# Antibody variants at the terminal phenylalanine of acylphosphatase

A phenylalanine ends the acylphosphatase sequence examined here, and in the starting complex it lies between the heavy and light variable domains of an antibody Fv. All structures and binding outcomes are model predictions, so experiments might show something different.

Target sequence: MSNVRAHVYIRGHVLGVFFRATTKEKASEYGIHGWVKNCTDGRVEAVFEGKKEAVDKIIDWCWKGPAGAFVEEMQVHKEEHSDAFDGFSIIF

Starting Fv: VH: QVQLVQSGAEVKKPGSSVKVSCKASGYTSKSSFISWVRQAPGQGLEWIGGILLGSGYTNYNAKFQGRVTITVDKSTTTAYMELSSLRSEDTAVYFCAREIDEGLPSGFGVWGQGTTVTVSS VL: DIQMTQSPSSLSASVGDRVTITCKASQSIYTDLAWYQQKPGKAPKFLIYAASSLHSGVPDRFSGSGSGTDFTLTISSLQPEDFATYFCQQGLDNTLTFGQGTKLEIK

A model of the two together, with the target as the first chain:
């Protein structure tokens, strides 16, 4: 199958810079489903589900992030894809 | 457009459980995050937790962890909030609410009418 | 959890008055703040998102400002329908919290 799921944790100066909102815009642009949220430990957490090329592309974008963000570290975990999503959401 | 319709008022005894429903009418995507918020008489608003309809992902306010379960019936687009081991301080109006779609950081743009739960001996 | 503290807890005002309600966060929430209006027996009504942006259909006599820890909601000329309780809410972390509310009463 060409569809993949990546579970991503992003650390750095990533809160208060519209990281969640901008990630949602990029996910729509790239045809990515899933979600993004802030963690209590200061990280941004996301799940990206879609075609491998699109998922790789949004992960590459996450290293840059929105204007004002500074990404120090990212953890990427592969997971089994599911048919749980029909869009991309900000969650809590 | 989208409306959230909740189940009716409940009167419960201490130690029992209550399960409140919240049915989404109109278009609702698997990417909708439905939250539960309560308000005790004369008090402010308290977030209980929420559920992402498609995946079933849940997150709870730590205050309620262990006593609350939020579930969804995807076939009817109905969310449920069950609160156990009820005490008198759980007497409140329980609301379900949905985030706005505009992709901005926060805001509950659609609210259910509320369900009054009264806990008395 | 991020605590949200509103001031004042209540105030009395007359139709036509300008009123300001404040909300203070226990840590910076940048601009991740919403305002709601609630009338007795009703669900909250969404007013303002991102600290200063009016939700669709909200009259322009409502305005919000602030960033970081200090935020204000202003009603420039009170109308009879504005007597209600107002809440702020932070959306920065994944435990959402509300201010305790400010009750705006007719004088």
């Amino acid at each position: 199958m060409s569809n993949v799921r990546a579970h991503v944790y992003i650390r750095g100066h990533v809160l208060g810079v519209f990281f969640r909102a901008t990630t949602k815009e990029k996910a729509s642009e790239y045809g990515i489903h899933g979600w993004v949220k802030n963690c209590t430990d200061g990280r941004v957490e996301a799940v990206f589900e879609g075609k491998k090329e699109a998922v790789d592309k949004i992960i590459d974008w996450c290293w840059k992030g929105p204007a004002g963000a500074f990404v120090e570290e990212m953890q990427v975990h592969k997971e089994e894809h599911s048919d749980a999503f029909d869009g991309f959401s900000i969650i809590f | 457009q989208v409306q959230l319709v909740q189940s009716g008022a409940e009167v419960k005894k201490p130690g029992s459980s209550v399960k409140v429903s919240c049915k989404a009418s109109g278009y609702t995507s698997k990417s909708s995050f439905i939250s539960w918020v309560r308000q005790a008489p004369g008090q402010g608003l308290e977030w209980i937790g929420g559920i992402l309809l498609g995946s079933g992902y849940t997150n709870y306010n730590a205050k309620f962890q262990g006593r609350v379960t939020i579930t969804v019936d995807k076939s009817t687009t109905t969310a449920y909030m069950e609160l156990s081991s009820l005490r008198s301080e759980d007497t409140a109006v329980y609301f379900c609410a949905r985030e706005i779609d505009e992709g901005l950081p926060s805001g509950f743009g659609v609210w259910g009418q509320g369900t009054t739960v009264t806990v008395s001996s | 959890d991020i605590q949200m503290t509103q001031s004042p807890s209540s105030l009395s005002a007359s139709v036509g008055d300008r009123v300001t309600i404040t909300c203070k966060a226990s840590q910076s929430i940048y601009t991740d703040l919403a305002w709601y209006q609630q009338k007795p027996g009703k669900a909250p009504k969404f007013l303002i998102y991102a600290a200063s942006s009016l939700h669709s259909g909200v009259p322009d006599r409502f305005s919000g400002s602030g960033s970081g820890t200090d935020f204000t909601l202003t009603i420039s000329s009170l109308q009879p329908e504005d007597f209600a309780t107002y809440f702020c809410q932070q959306g920065l972390d994944n435990t959402l919290t509300f201010g305790q509310g400010t009750k705006l009463e007719i004088k």

Binder residues carry the prefix H: (heavy) or L: (light), and target residues have none. Numbering is sequential along each chain and follows no antibody scheme. Around Phe92, the heavy chain meets Trp35, Lys37 and the loop beginning at Asp83, while the light chain meets Leu15, Gly16, Arg20, Asn38 and Thr40. Each design makes one replacement in the parent, the best design up to that point.

## The rim at the Asp83 loop and Asn38

The binder bearing H:Lys30 to His, in CDR-H1, is predicted to engage the target less tightly than the parent does. The lysine lies against Ala84 and Asp86, hydrogen bonds to the Asp83 backbone, and bonds to Asp86 through its own backbone. The variant has no reliable modelled arrangement, but a shorter, mostly neutral histidine plausibly suits this acidic loop less well.

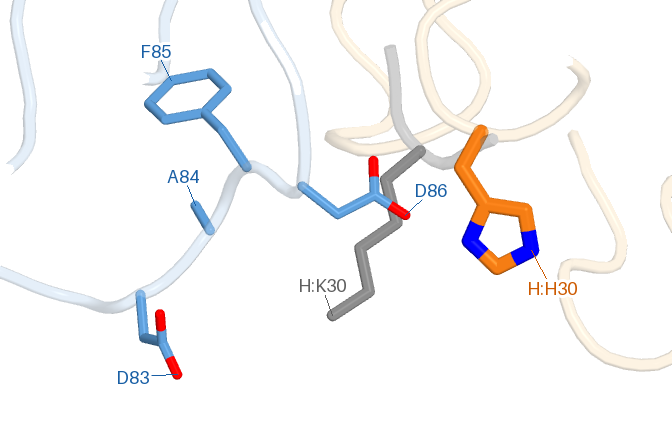
H:Lys30 to His beside Asp83, Ala84, Phe85 and Asp86, with the old side chain gray, the new one orange and target residues blue. Each close-up shows one of several predicted models, with close polar atoms joined by dashes; the text follows the consensus of the predictions, so the two can differ.

Modelled binding deteriorates after H:Gly54 to Leu in CDR-H2. The glycine only grazes Ala84, and the leucine's placement is uncertain, so contacts do not explain the loss. The loop may need glycine's small size or backbone freedom.

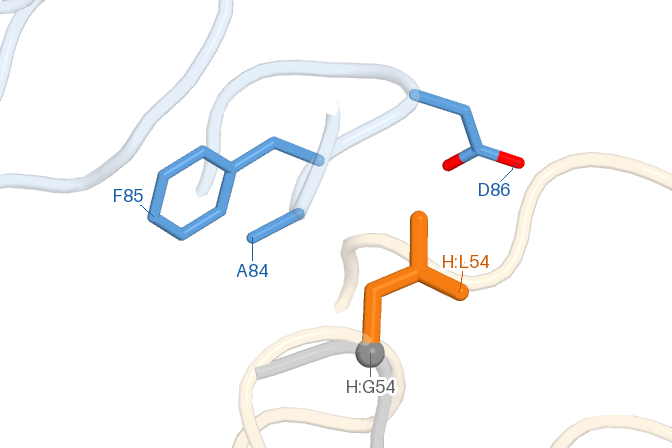
H:Gly54 to Leu near Ala84, Phe85 and Asp86.

Per the model, H:Lys30 to Ser moves binding downward from the parent, and no dependable structure results. Serine is probably too short to reach the Asp83 backbone as lysine does. Together with the histidine design, this suggests that length, positive charge or both matter here.

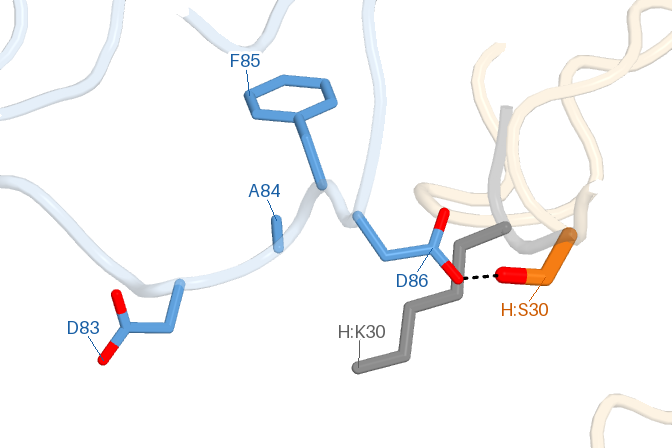
H:Lys30 to Ser beside the stretch from Asp83 to Asp86.

With L:Leu92 to Val in CDR-L3, predicted engagement is worse than the parent's. The leucine hydrogen bonds to Asn38 through its backbone, which valine could in principle also do. Branching next to the backbone may disturb the loop, although the variant is too uncertainly placed to show this.

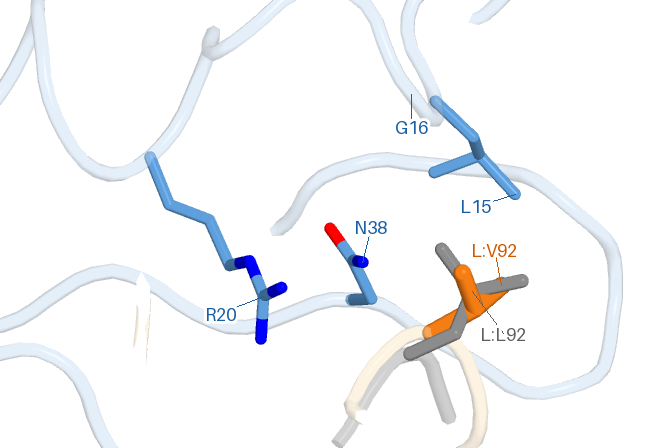
L:Leu92 to Val with Leu15, Gly16, Arg20 and Asn38.

## CDR-H1 along the terminal segment

The binder with H:Phe33 to Val should bind far less avidly than the parent. The phenylalanine ring rests against Ile91 and Phe92, the hydrophobic end of the target. The variant's contacts are unresolved, but valine presumably cannot cover the same surface.

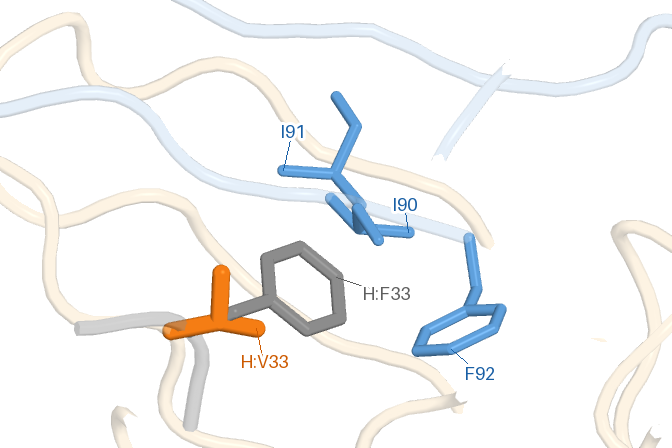
H:Phe33 to Val beside Ile90, Ile91 and Phe92.

H:Ser31 to Asp is predicted to be strongly detrimental to binding. The serine sits against Gly87 and hydrogen bonds to its backbone, while its own backbone bonds to Asp86 and Ser89. No trustworthy complex emerges for the variant. Aspartate lacks the hydroxyl donor and brings negative charge near Asp86, either of which could account for the loss.

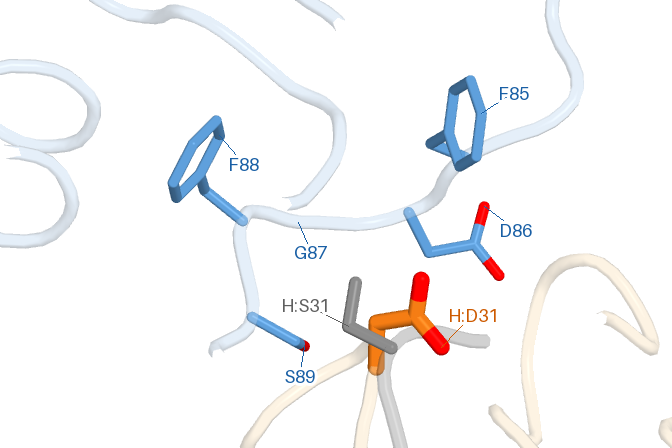
H:Ser31 to Asp along the stretch from Phe85 to Ser89.

## The light-chain loops and the edge of CDR-H3

The binder bearing L:Tyr30 to Thr, in CDR-L1, is expected to hold the target less tightly than the parent does. The tyrosine lies over Leu15 and Gly16, where the absence of a side chain leaves backbone accessible to a flat ring. Threonine probably falls short of this surface, though its position is not established.

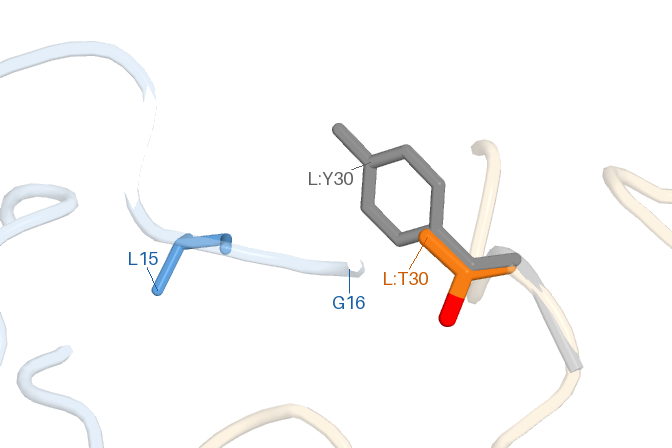
L:Tyr30 to Thr near Leu15 and Gly16, with the variant overlaid on the parent's pose.

Computed binding improves greatly after L:Asn94 to Asp in CDR-L3. The asparagine simply rests against Thr40 and Phe92. Aspartate keeps the Phe92 contact, forms a salt bridge with Lys37, touches Cys39, and hydrogen bonds to the side chain and backbone of Thr40. Because the two residues are nearly the same shape, the charge is the likely cause.

Elsewhere, H:Asp101 gains a salt bridge with Lys24, H:Ser29 a hydrogen bond to Asp86, and H:Tyr57 a contact with Trp35. This design replaces the starting Fv as the parent.

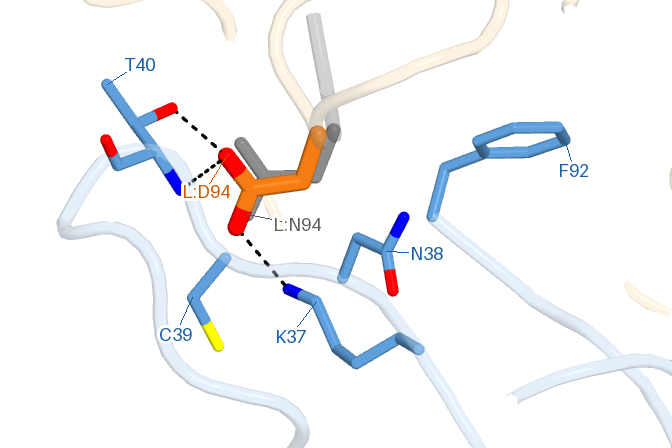
L:Asn94 to Asp with Lys37, Asn38, Cys39, Thr40 and Phe92.

Per the model, H:Glu102 to Leu in CDR-H3 moves binding upward. Neither side chain touches the target consistently, so direct contacts do not explain the gain. The L:Leu92 backbone acquires a hydrogen bond to Arg20 while H:Leu104 leaves Phe18, which hints at an indirect adjustment of the loops. The replacement is carried forward with L:Asp94.

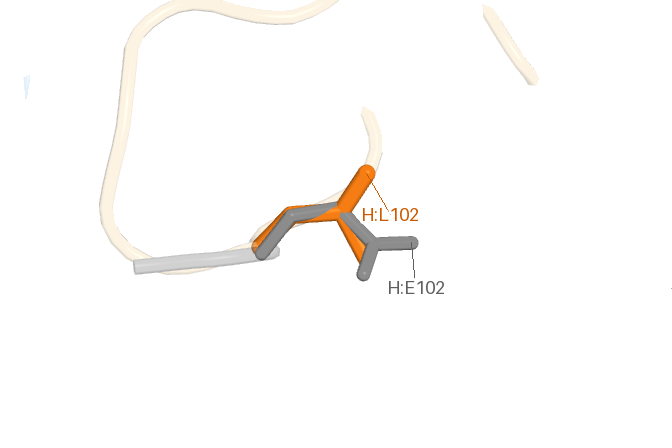
H:Glu102 to Leu, with no target residue close enough to be drawn.

With L:Asp94 to Ser in place, modelled engagement is far worse than the parent's. Serine retains the Phe92 contact and a backbone-to-backbone hydrogen bond with Asn38, but gives up the Lys37 salt bridge, the Cys39 contact and the bond to the Thr40 backbone. The bond from L:Leu92 to Arg20 also disappears. Both neutral residues examined here fall well below aspartate, which supports a role for the charge.

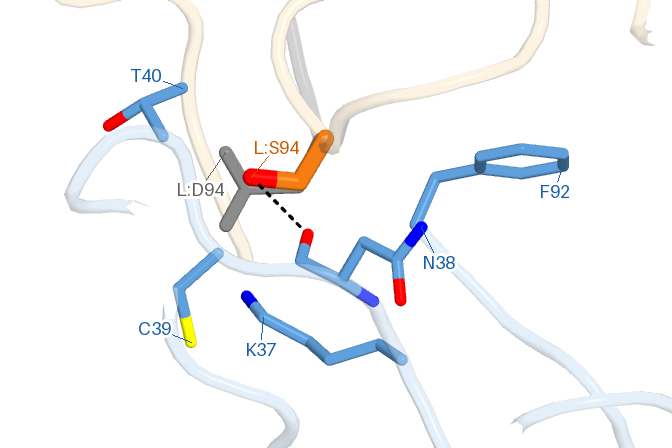
L:Asp94 to Ser beside Phe92 and the stretch from Lys37 to Thr40.

## CDR-H2 over Trp35 and Lys37

The binder with H:Tyr57 to Trp should bind much less avidly than the parent. Tyrosine lies against Trp35 and Ile91 and hydrogen bonds to Lys37. Tryptophan still touches these residues but makes no such bond, suggesting that a larger ring cannot stand in for the hydroxyl.

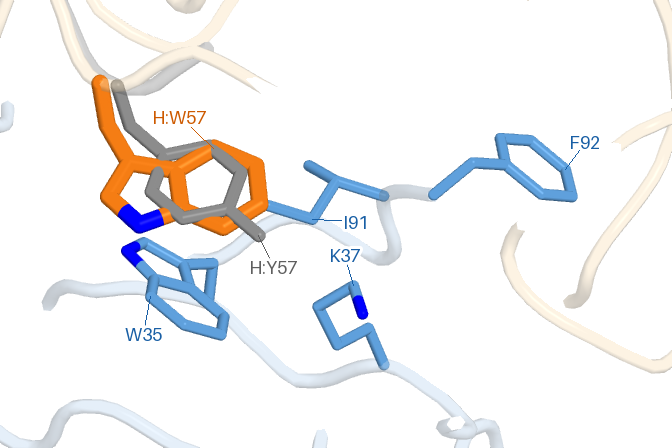
H:Tyr57 to Trp with Trp35, Lys37, Ile91 and Phe92.

H:Leu52 to Tyr is expected to be highly detrimental to binding. The parent's leucine nestles against Trp35, whereas the variant settles into no clear binding geometry. A longer, rigid aromatic side chain may overcrowd this spot.

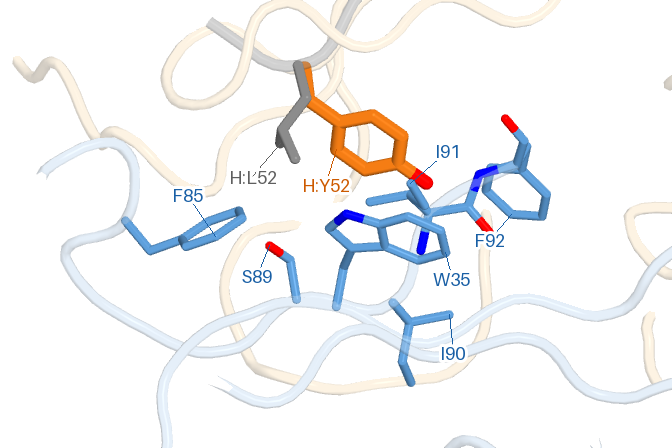
H:Leu52 to Tyr overlaid on the parent's pose, with Trp35, Phe85 and Ser89 through Phe92.

The binder bearing H:Tyr57 to Ile is predicted to engage the target far less tightly than the parent does. Isoleucine keeps only the Trp35 contact, losing Ile91 and the bond to Lys37, and a new contact between H:Leu52 and Phe85 does not compensate. Both replacements of H:Tyr57 lose the Lys37 bond, making it the likeliest shared cause.

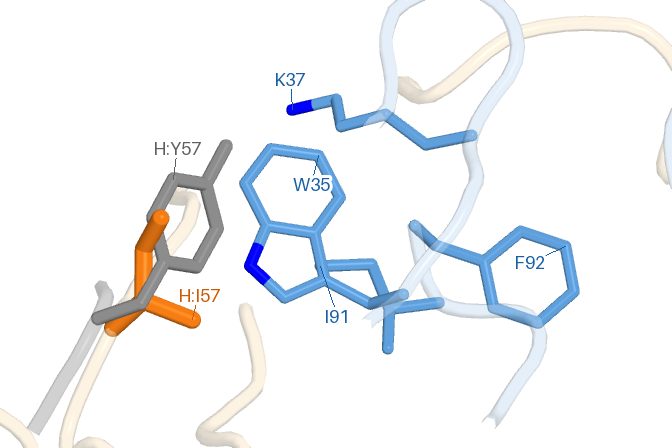
H:Tyr57 to Ile with Trp35, Lys37, Ile91 and Phe92.

## The CDR3 loops around Arg20 and Phe92

Computed binding deteriorates after L:Leu92 to His. The backbone keeps its hydrogen bond to Asn38 but loses that to Arg20, and H:Phe33 and H:Asn59 both let go of Phe92. New contacts pair H:Phe108 with Phe92, H:Asp101 with Lys24, and L:Thr95 with Thr40, without making up the difference. As with valine, the side chain may act by altering how the loop sits.

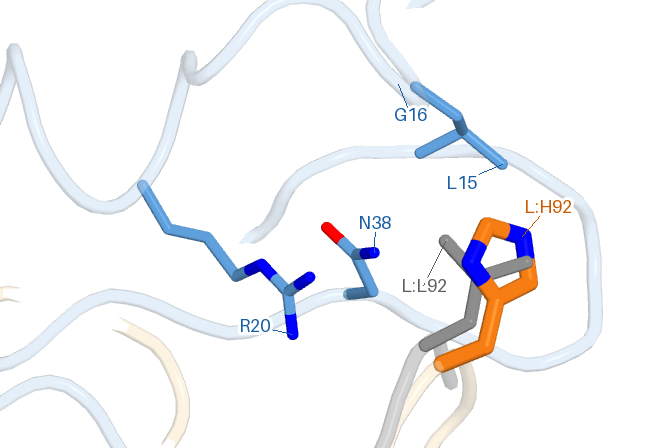
L:Leu92 to His with Leu15, Gly16, Arg20 and Asn38.

Per the model, H:Glu99 to Met in CDR-H3 shifts binding downward. Both side chains lie against Phe92, so the local contact does not account for the difference. H:Leu104 returns to Phe18 and L:Leu92 loses its bond to Arg20, reversing the changes that accompany H:Leu102. The glutamate may help to position the loops.

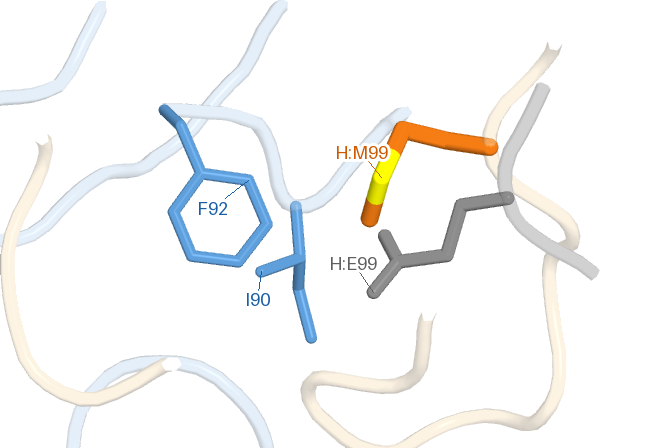
H:Glu99 to Met beside Ile90 and Phe92.

With L:Gly91 to Leu in CDR-L3, predicted engagement is better than the parent's. The backbone hydrogen bond to Arg20 persists, and the added side chain reaches Phe92, apparently filling space beside the ring. H:Pro105 also gains contact with Phe92, and H:Tyr57 hydrogen bonds to the Phe92 backbone. This design becomes the parent.

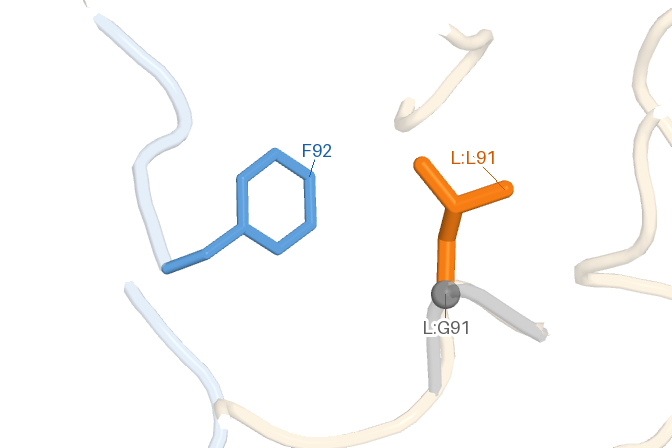
L:Gly91 to Leu beside Phe92.

The binder with H:Leu104 to Val, in CDR-H3, should bind about as avidly as the parent. Either residue only brushes Ala21 and Ile90, so shortening the side chain probably costs little. The parent keeps its leucine.

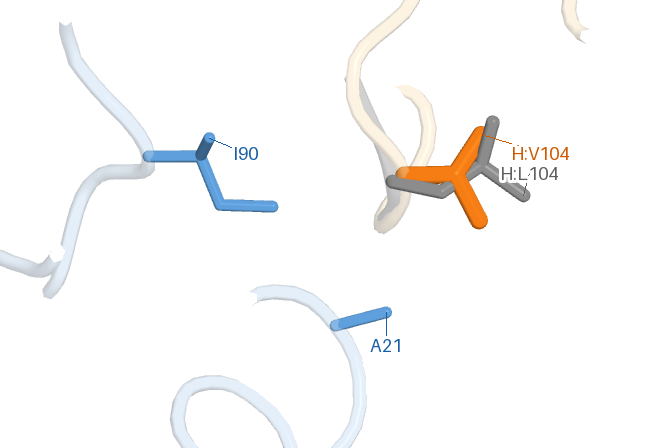
H:Leu104 to Val near Ala21 and Ile90.

## The interface as a whole

The best design of the series combines L:Asn94 to Asp, H:Glu102 to Leu and L:Gly91 to Leu. Its predicted binding is far better than that of the starting Fv, and its interface is modelled with confidence.

Final Fv: VH: QVQLVQSGAEVKKPGSSVKVSCKASGYTSKSSFISWVRQAPGQGLEWIGGILLGSGYTNYNAKFQGRVTITVDKSTTTAYMELSSLRSEDTAVYFCAREIDLGLPSGFGVWGQGTTVTVSS VL: DIQMTQSPSSLSASVGDRVTITCKASQSIYTDLAWYQQKPGKAPKFLIYAASSLHSGVPDRFSGSGSGTDFTLTISSLQPEDFATYFCQQLLDDTLTFGQGTKLEIK

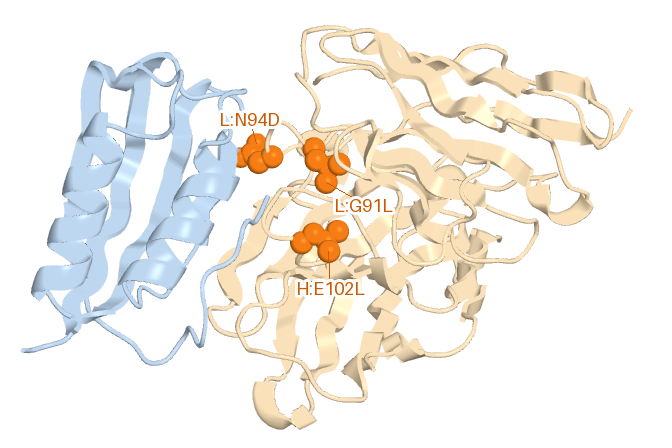
The whole final complex, with the target pale blue, the binder pale orange and side chains that differ from the start as orange spheres.

The predictions favor a binder that encloses Phe92 from both chains. H:Phe33, H:Pro105, L:Leu91 and L:Leu96 supply nonpolar surface, while H:Tyr57 and H:Asn59 hydrogen bond to its backbone. Size appears to matter by position: an aromatic ring is preferred to valine at H:33, leucine to glycine at L:91, and leucine to tyrosine at H:52, against Trp35.

Around this core, they favor polar partners for the target's basic residues. Lys37 is best served by a carboxylate at L:94 and a tyrosine hydroxyl at H:57. Arg20 pairs with L:Asp32 and the backbones of L:Leu91 and L:Leu92, and Lys24 with H:Asp101, although neither of these aspartates is varied. At the rim, the acidic loop prefers a long, positive side chain at H:30 and a small hydrogen-bond donor at H:31, while Leu15 and Gly16 prefer a ring at L:30.

The predictions argue against an acid at H:31, a neutral residue at L:94, added bulk at H:52 or H:54, and valine or histidine at L:92. Hydrophobicity alone is a poor guide, since exchanging glutamate for a nonpolar residue helps modelled binding at H:102, which has no steady contact with the target, and hurts it at H:99, directly beside Phe92.